# Designing a minibinder for MraZ

The target is the transcriptional regulator MraZ, from unclassified Planctomycetota.

Target sequence: MFTGNYRHVVDEKNRIAIPSVLRDCVSEKRDGAGFYITRGLEGCLFMFPPRLWDEFVTDNVSKLPFTSARRNFERAFIAHAFKISCDPQGRIVVPPPLKEYAGLERDVVLVGAPGRIEIWDYNKWQALDEDNTKNLDKLAEELHRGGR

Starting binder: MTLFGRLVSALKEMLDDAKAKGDTKTIKYLRNIAEFLAANVGPSKDPDQQKAIRMQDNLMPAFDQ

A model of the two together, with the target as the first chain:
């Protein structure tokens, strides 16, 4: 289970160190080596263990009728995915088109989430995290009355 | 159109077509795809993140009975 958020930098070779706590959540025997990285839904990047990605594609997307709607889905999400690997020091190279999509500059945040790691531009994450903290306080007050 | 909008639009079109044909296998695959994408969206009040949460709200009820 990926959890937590970790501030890091993109080096001059477009590499990002994956924190050992996140790397330790995956097993090459169980999950496959490396990650699939693609566009995230909110202008970040999503990274998935290969087994989960392959199951998603092979067991589901590839079973759909071959329609224009299926091809639009594939082009929007799957066609932008790249398989990447960690080097011996636990770093990955961010594909340049994805770096541009997510607006990654020098400072980034790696965010653990169910089934994935997210990569955010640091400034974008800071702005988002501040808003979420304010909204979470209000949400917690509302949920105290009834639960959801 | 945002990435979220493109993915939801494609999934809803495929779901509507599968329902019209009674294609229960395709409905199952579409549900698994929607759940995979929804599991990758955290809770948020941010408008852009609320659009991602809306994938769950817009599509998942269509799979429930």
């Amino acid at each position: 289970m990926f959890t937590g958020n970790y501030r890091h930098v993109v080096d001059e070779k477009n590499r990002i160190a994956i924190p050992s706590v996140l790397r330790d959540c995956v097993s090459e025997k169980r999950d496959g080596a490396g990650f699939y990285i693609t566009r995230g839904l909110e202008g970040c990047l999503f990274m998935f263990p290969p087994r989960l990605w392959d199951e998603f594609v092979t067991d589901n997307v590839s079973k759909l009728p071959f329609t224009s709607a299926r091809r639009n889905f594939e082009r929007a999400f799957i066609a932008h995915a790249f398989k990447i690997s960690c080097d011996p020091q636990g770093r990955i190279v961010v594909p340049p088109p994805l770096k541009e999509y997510a607006g990654l500059e020098r400072d980034v945040v790696l965010v653990g989430a169910p089934g994935r790691i997210e990569i955010w531009d640091y400034n974008k994450w800071q702005a988002l995290d501040e808003d979420n903290t304010k909204n979470l306080d209000k949400l917690a007050e509302e949920l105290h009355r009834g639960g959801r | 159109m945002t990435l979220f909008g493109r993915l939801v639009s494609a999934l809803k079109e495929m779901l509507d077509d599968a329902k019209a044909k009674g294609d229960t296998k395709t409905i199952k695959y579409l549900r698994n795809i929607a759940e995979f994408l929804a599991a990758n969206v955290g809770p948020s009040k941010d408008p852009d993140q609320q659009k991602a949460i809306r994938m769950q709200d817009n599509l998942m009820p269509a799979f429930d009975q």

All structures and outcomes here are computed rather than measured, with each change judged by a model's assessment of the interface.

## 1. Leu7Phe

Problem: What does Leu7Phe do in the binder's first helix?

Solution: The calculation strongly disfavors it. Leu7 rests against the target's Phe73 and Phe77. Phenylalanine keeps these partners and adds target Leu41 and Ala76, while binder Arg6 loses Ala76. Despite its extra reach, a rigid ring may fit poorly here. The starting design remains the current lead.

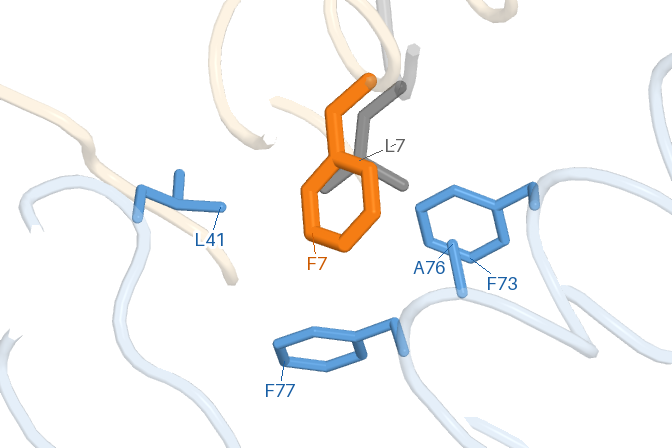
Leu7Phe beside target Leu41, Phe73, Ala76 and Phe77, with the old side chain gray, the new one orange and target residues blue. These views use one predicted model apiece and draw its polar contacts as dashes; the text counts only contacts that most of the models share.

## 2. Leu7Met, Asp23Asn and Lys45Asn

Problem: How does Leu7Met fare with the loop changes Asp23Asn and Lys45Asn?

Solution: The predicted effect is positive, and this variant becomes the current lead. Flexible Met7 keeps target Phe73 and Phe77 and reaches Leu41. Asn23, like the aspartate, only grazes target Pro65. Where Lys45 brushed target Asn135, Asn45 hydrogen-bonds to Asp131.

Binder Gly42 and Gln49 also gain hydrogen bonds, to target Glu42 and the Leu41 backbone respectively, though binder Leu37 loses Phe73 and Phe77. Better anchoring around the loop could explain the gain, but no single change can be credited.

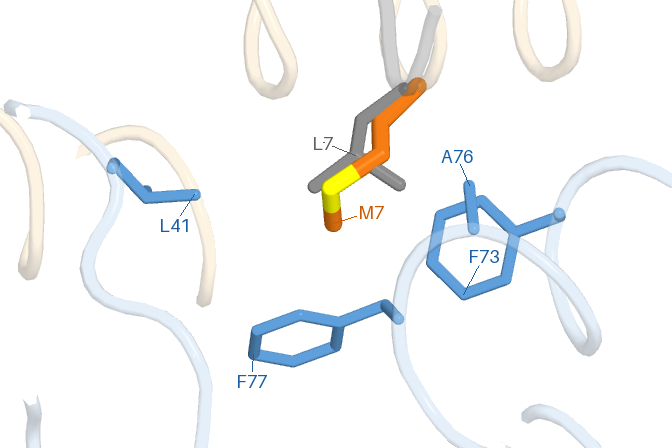
Leu7Met beside target Leu41, Phe73, Ala76 and Phe77.

## 3. Phe4Trp, Tyr29Asn and Val41Gly

Problem: What happens with Phe4Trp, Tyr29Asn and Val41Gly together?

Solution: They are expected to hurt badly, and the model cannot place the binder reliably. In the current lead, binder Phe4 and Val41 both touch target Leu41, while Tyr29 lies against target Asn60 and Lys63. Tryptophan adds bulk, asparagine shortens the reach and glycine removes a side chain, so any could be responsible.

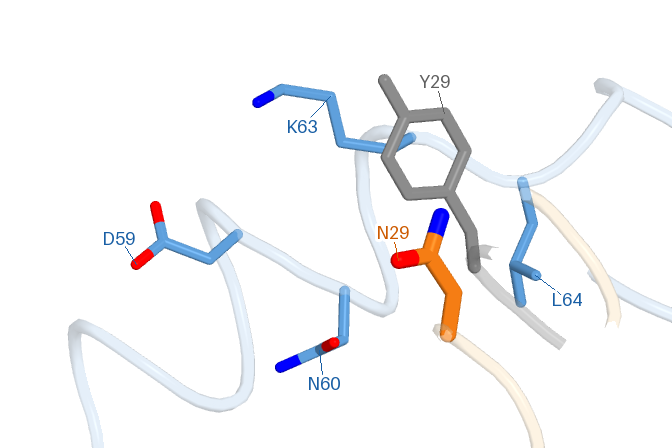
Tyr29Asn near target Asp59, Asn60, Lys63 and Leu64.

## 4. Ala10Leu

Problem: What comes of a larger side chain in the first helix, Ala10Leu?

Solution: The calculation favors it, making this the current lead. Ala10 touches only target Phe73, whereas leucine also reaches Ala69 and Asn72, probably filling space that a methyl group leaves empty. Binder Met14 gains Phe73, binder Leu37 gains target Leu41, and binder Arg6 no longer sits near the like-charged target Arg39.

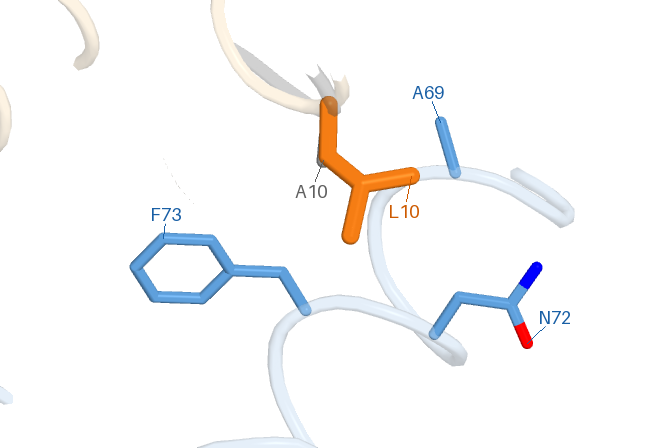
Ala10Leu beside target Ala69, Asn72 and Phe73.

## 5. Leu3Val, Glu13Asp and Phe36Tyr

Problem: Are the conservative changes Leu3Val, Glu13Asp and Phe36Tyr tolerated?

Solution: Their predicted effect is sharply negative, with no dependable binding pose. Leu3 had met target Arg39, Leu41 and Ala76, and Glu13 had met Ala69. Phe36, on the second helix, had nestled among target Phe48, Phe56 and Phe77. The shorter residues may fall short of their partners, or tyrosine may bury a hydroxyl in an oily site.

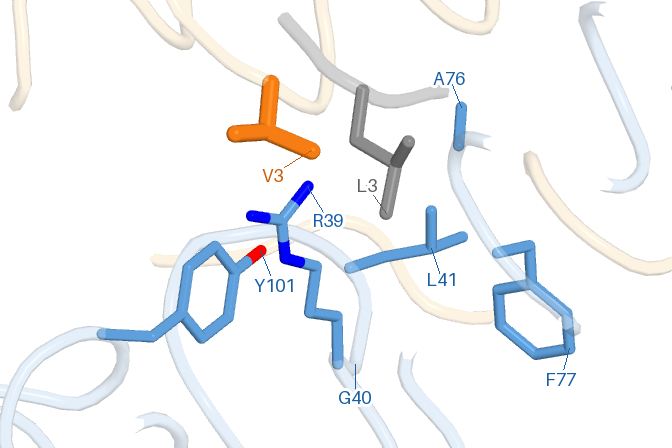
Leu3Val near target Arg39, Leu41, Ala76 and Tyr101.

## 6. Met7Leu and Thr24Lys

Problem: What follows from restoring leucine with Met7Leu, alongside Thr24Lys?

Solution: This pair is expected to help and is carried forward as the current lead. Leu7 gives up target Leu41 but retains Phe73 and Phe77. Neither threonine nor lysine at binder position 24 makes steady contact with the target. Meanwhile, binder Phe36 gains target Leu52 and Trp53, suggesting a better-seated second helix, though either change could be the cause.

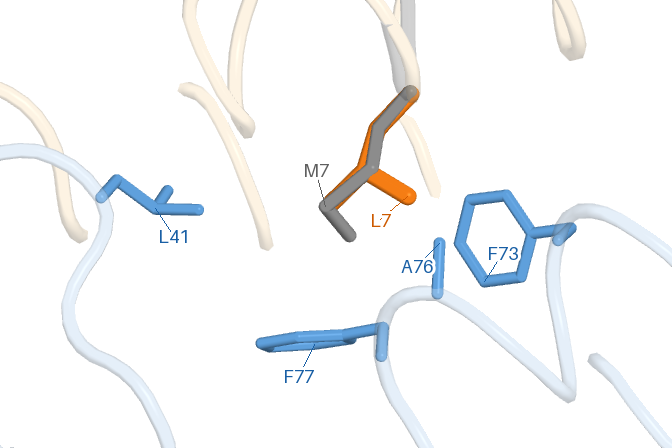
Met7Leu beside target Leu41, Phe73, Ala76 and Phe77.

## 7. Thr26Ala and Tyr29Glu

Problem: How does the second helix respond to Thr26Ala and Tyr29Glu?

Solution: The variant is disfavored by the calculation. Ala26 maintains threonine's contact with target Pro65. Glu29 still touches target Lys63 and replaces tyrosine's packing against Asn60 with a hydrogen bond. However, binder Asn32 loses both its hydrogen bond and its packing with Asn60, and Phe36 loses target Leu52. The new bond may simply displace an existing one.

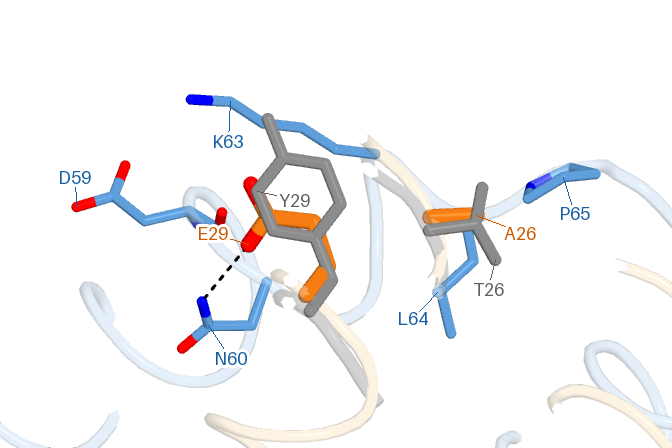
Tyr29Glu and Thr26Ala near target Asn60, Lys63, Leu64 and Pro65.

## 8. Phe4Ile and Leu11Lys

Problem: What do Phe4Ile and Leu11Lys do in the first helix?

Solution: The predicted effect is strongly negative, leaving the binder's placement uncertain. Phe4 had touched target Leu41, and Leu11 had touched Phe73. Lysine brings a charge to a hydrophobic contact, a plausible cost, although the loss of the ring at position 4 may also matter.

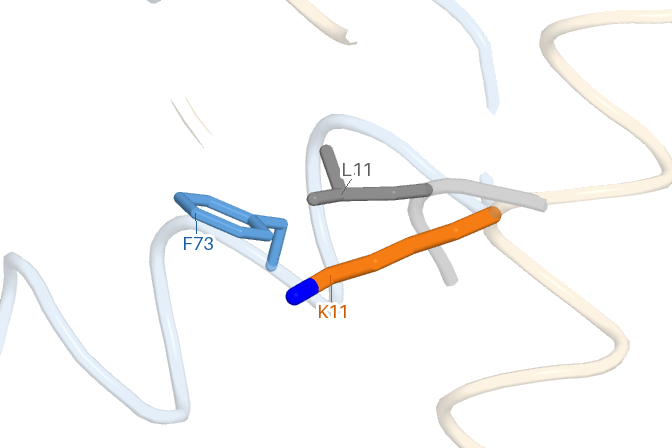
Leu11Lys near target Phe73, with the variant laid onto the earlier design's pose.

## 9. Leu10Lys, Leu11Glu and Phe36His

Problem: How do the polar replacements Leu10Lys, Leu11Glu and Phe36His fare?

Solution: The calculation heavily disfavors them and finds no convincing complex. Leu10 and Leu11 had both covered target Phe73, while Phe36 had sat among Phe48, Leu52, Trp53, Phe56 and Phe77. Burying polar groups on these surfaces would probably strip away their water without supplying new bonding partners.

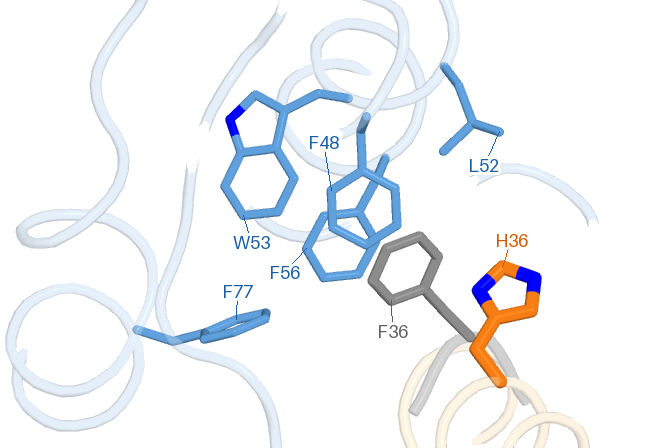
Phe36His among target Phe48, Leu52, Trp53, Phe56 and Phe77, with the variant overlaid on the earlier pose.

## 10. Phe4Ile, Glu13Arg and Leu37Arg

Problem: What if Phe4Ile is combined with Glu13Arg and Leu37Arg?

Solution: This combination is expected to hurt severely, and no trustworthy pose emerges. Binder Phe4 and Leu37 had shared target Leu41, and Glu13 had leaned on Ala69. A long, charged arginine seems ill suited to the nonpolar surroundings of position 37, but the other changes cannot be cleared.

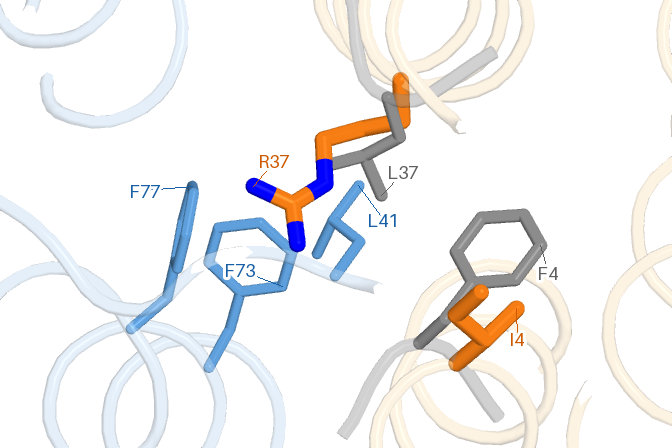
Leu37Arg and Phe4Ile near target Leu41, Phe73 and Phe77, with the variant overlaid on the earlier pose.

## 11. Leu7Val and Leu11Glu

Problem: What is the effect of pairing Leu7Val with Leu11Glu?

Solution: It is predicted to be very negative, and the binder shifts position. Val7 keeps target Phe73 but loses Phe77. Glu11 abandons leucine's contact with Phe73 and finds no steady replacement. Binder Leu3, Leu10 and Phe36 also lose target Ala76, Ala69 and Leu52, respectively. Thinning this hydrophobic face appears to unsettle both helices.

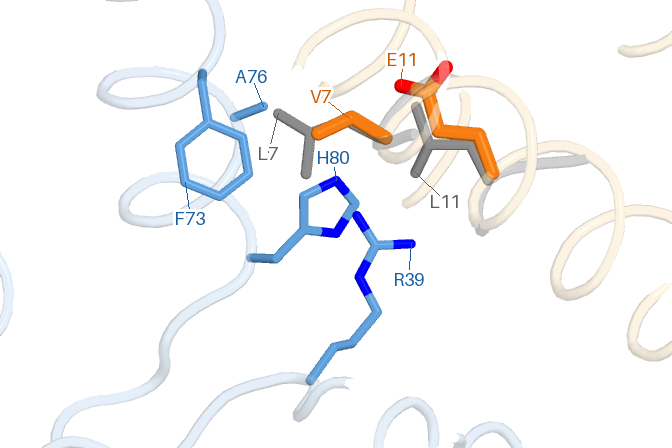
Leu7Val and Leu11Glu near target Arg39, Phe73, Ala76 and His80, with the old binder laid onto the new pose.

## 12. Ala39Ser

Problem: What does an added hydroxyl, Ala39Ser, do late in the second helix?

Solution: The calculation strongly disfavors it. Both residues hydrogen-bond to target Arg116 through the backbone. Binder Leu37 trades target Leu41 for Phe73 and Phe77, while Met14 loses Phe73 and Phe36 loses Phe77. These rearrangements do not clearly explain so large a drop, though serine's weaker preference for helices may contribute.

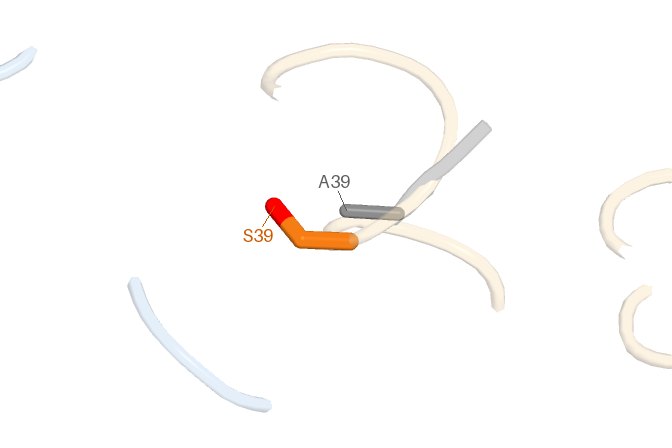
Ala39Ser, with no target residue close enough to be drawn.

## 13. Asn40Glu and Gln49Ile

Problem: How do Asn40Glu in the second helix and Gln49Ile in the third work out?

Solution: They are expected to hurt considerably. Asn40 lies against target Phe46, Phe48 and Arg116, hydrogen-bonding to the arginine. Glu40 turns that bond into a salt bridge but loses Phe48. Ile49 touches target Glu42, yet its side chain cannot reproduce glutamine's hydrogen bond to the target's Leu41 backbone.

Binder Phe36 also loses Leu52, Trp53 and Phe77. The salt bridge apparently cannot make up for these losses.

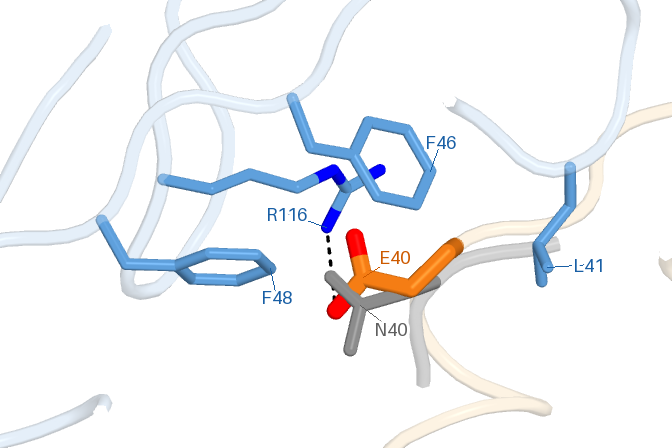
Asn40Glu near target Leu41, Phe46, Phe48 and Arg116.

## 14. Leu3Ala

Problem: What happens when Leu3Ala trims a side chain near the binder's N-terminus?

Solution: The predicted effect is negative. Leucine spans target Arg39, Leu41 and Ala76, while alanine merely skims Tyr101. Binder Leu7 picks up Ala76, but Phe36 loses target Leu52 and Trp53. Leucine's bulk probably helps seat the binder as a whole.

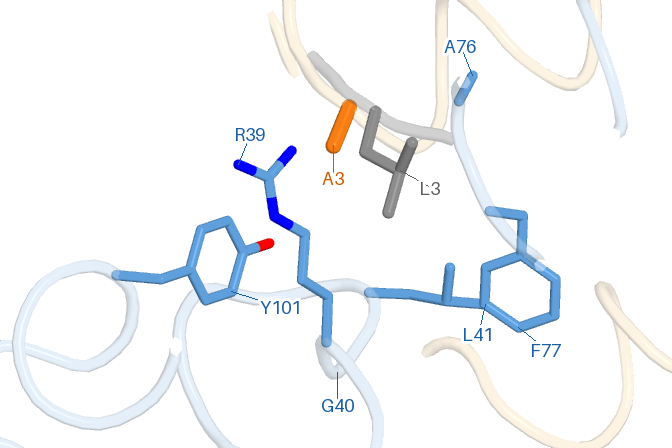
Leu3Ala near target Arg39, Leu41, Ala76 and Tyr101.

## 15. Tyr29Phe

Problem: What does removing a hydroxyl with Tyr29Phe do?

Solution: It is strongly disfavored, and the model no longer settles on a reliable pose. Tyr29 had rested against target Asn60 and Lys63 without an identified hydrogen bond, so its contacts do not explain the result. A polar tip may suit these neighbors, which would fit the milder setback of the variant carrying Glu29.

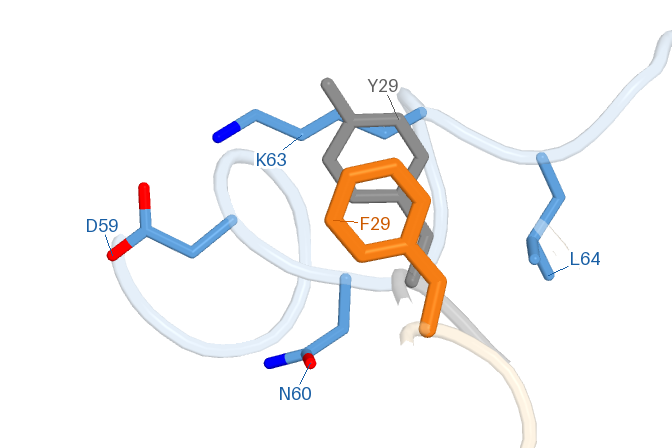
Tyr29Phe near target Asp59, Asn60, Lys63 and Leu64.

## 16. Leu7Val, Asn32Asp and Ile33Val

Problem: How do Leu7Val, Asn32Asp and Ile33Val perform together?

Solution: The calculation disfavors them by a wide margin, and the pose becomes uncertain. Leu7 had reached target Phe73 and Phe77, Asn32 had hydrogen-bonded to Asn60, and Ile33 had fitted among Phe56, Asn60, Val61, Leu64 and Phe73. The valines may leave gaps, and aspartate lacks asparagine's hydrogen-bond donor, but their effects cannot be separated.

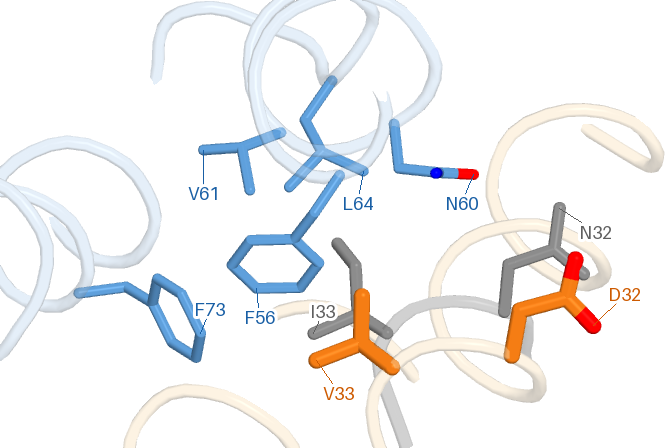
Ile33Val and Asn32Asp near target Phe56, Asn60, Val61, Leu64 and Phe73, with the variant overlaid on the earlier pose.

## The final design

The best design overall is variant 6, which differs from the start by Ala10Leu, Asp23Asn, Thr24Lys and Lys45Asn. The calculation favors it far above the starting binder and models its interface confidently.

Final binder: MTLFGRLVSLLKEMLDDAKAKGNKKTIKYLRNIAEFLAANVGPSNDPDQQKAIRMQDNLMPAFDQ

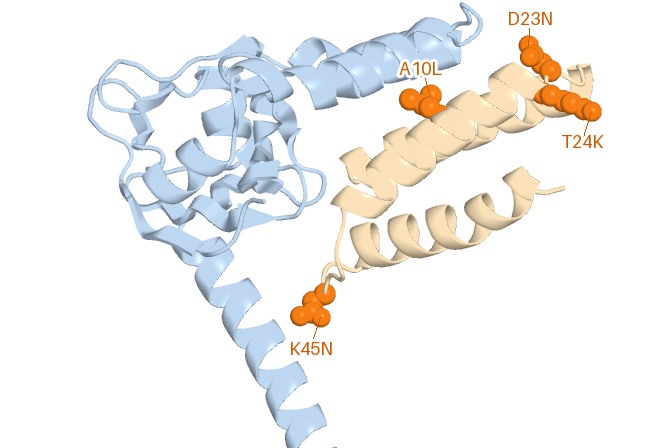
The final complex, with the target pale blue, the binder pale orange and side chains that differ from the start as orange spheres.

## What MraZ wants from a binder

The predictions favor a well-fitted hydrophobic face over the target's Phe73 and its neighbors, formed by binder Leu7, Leu10, Leu11, Met14 and Ile33. Binder Phe36 occupies the aromatic patch around target Phe48, Trp53, Phe56 and Phe77, while Leu3, Phe4 and Leu37 gather around target Leu41. The single changes show that size matters: leucine is preferred to alanine at positions 3 and 10, and to phenylalanine at 7.

Around this core, the favored design uses neutral polar side chains. Binder Asn32 bonds to target Asn60, Asn40 to Arg116, Asn45 to Asp131 and Gln49 to the Leu41 backbone, although none is tested alone. The predictions also favor tyrosine over phenylalanine at binder position 29, and alanine over serine at 39.

They argue against combinations that put charges on the hydrophobic face, shorten its side chains, or gain a polar bond at the expense of existing contacts.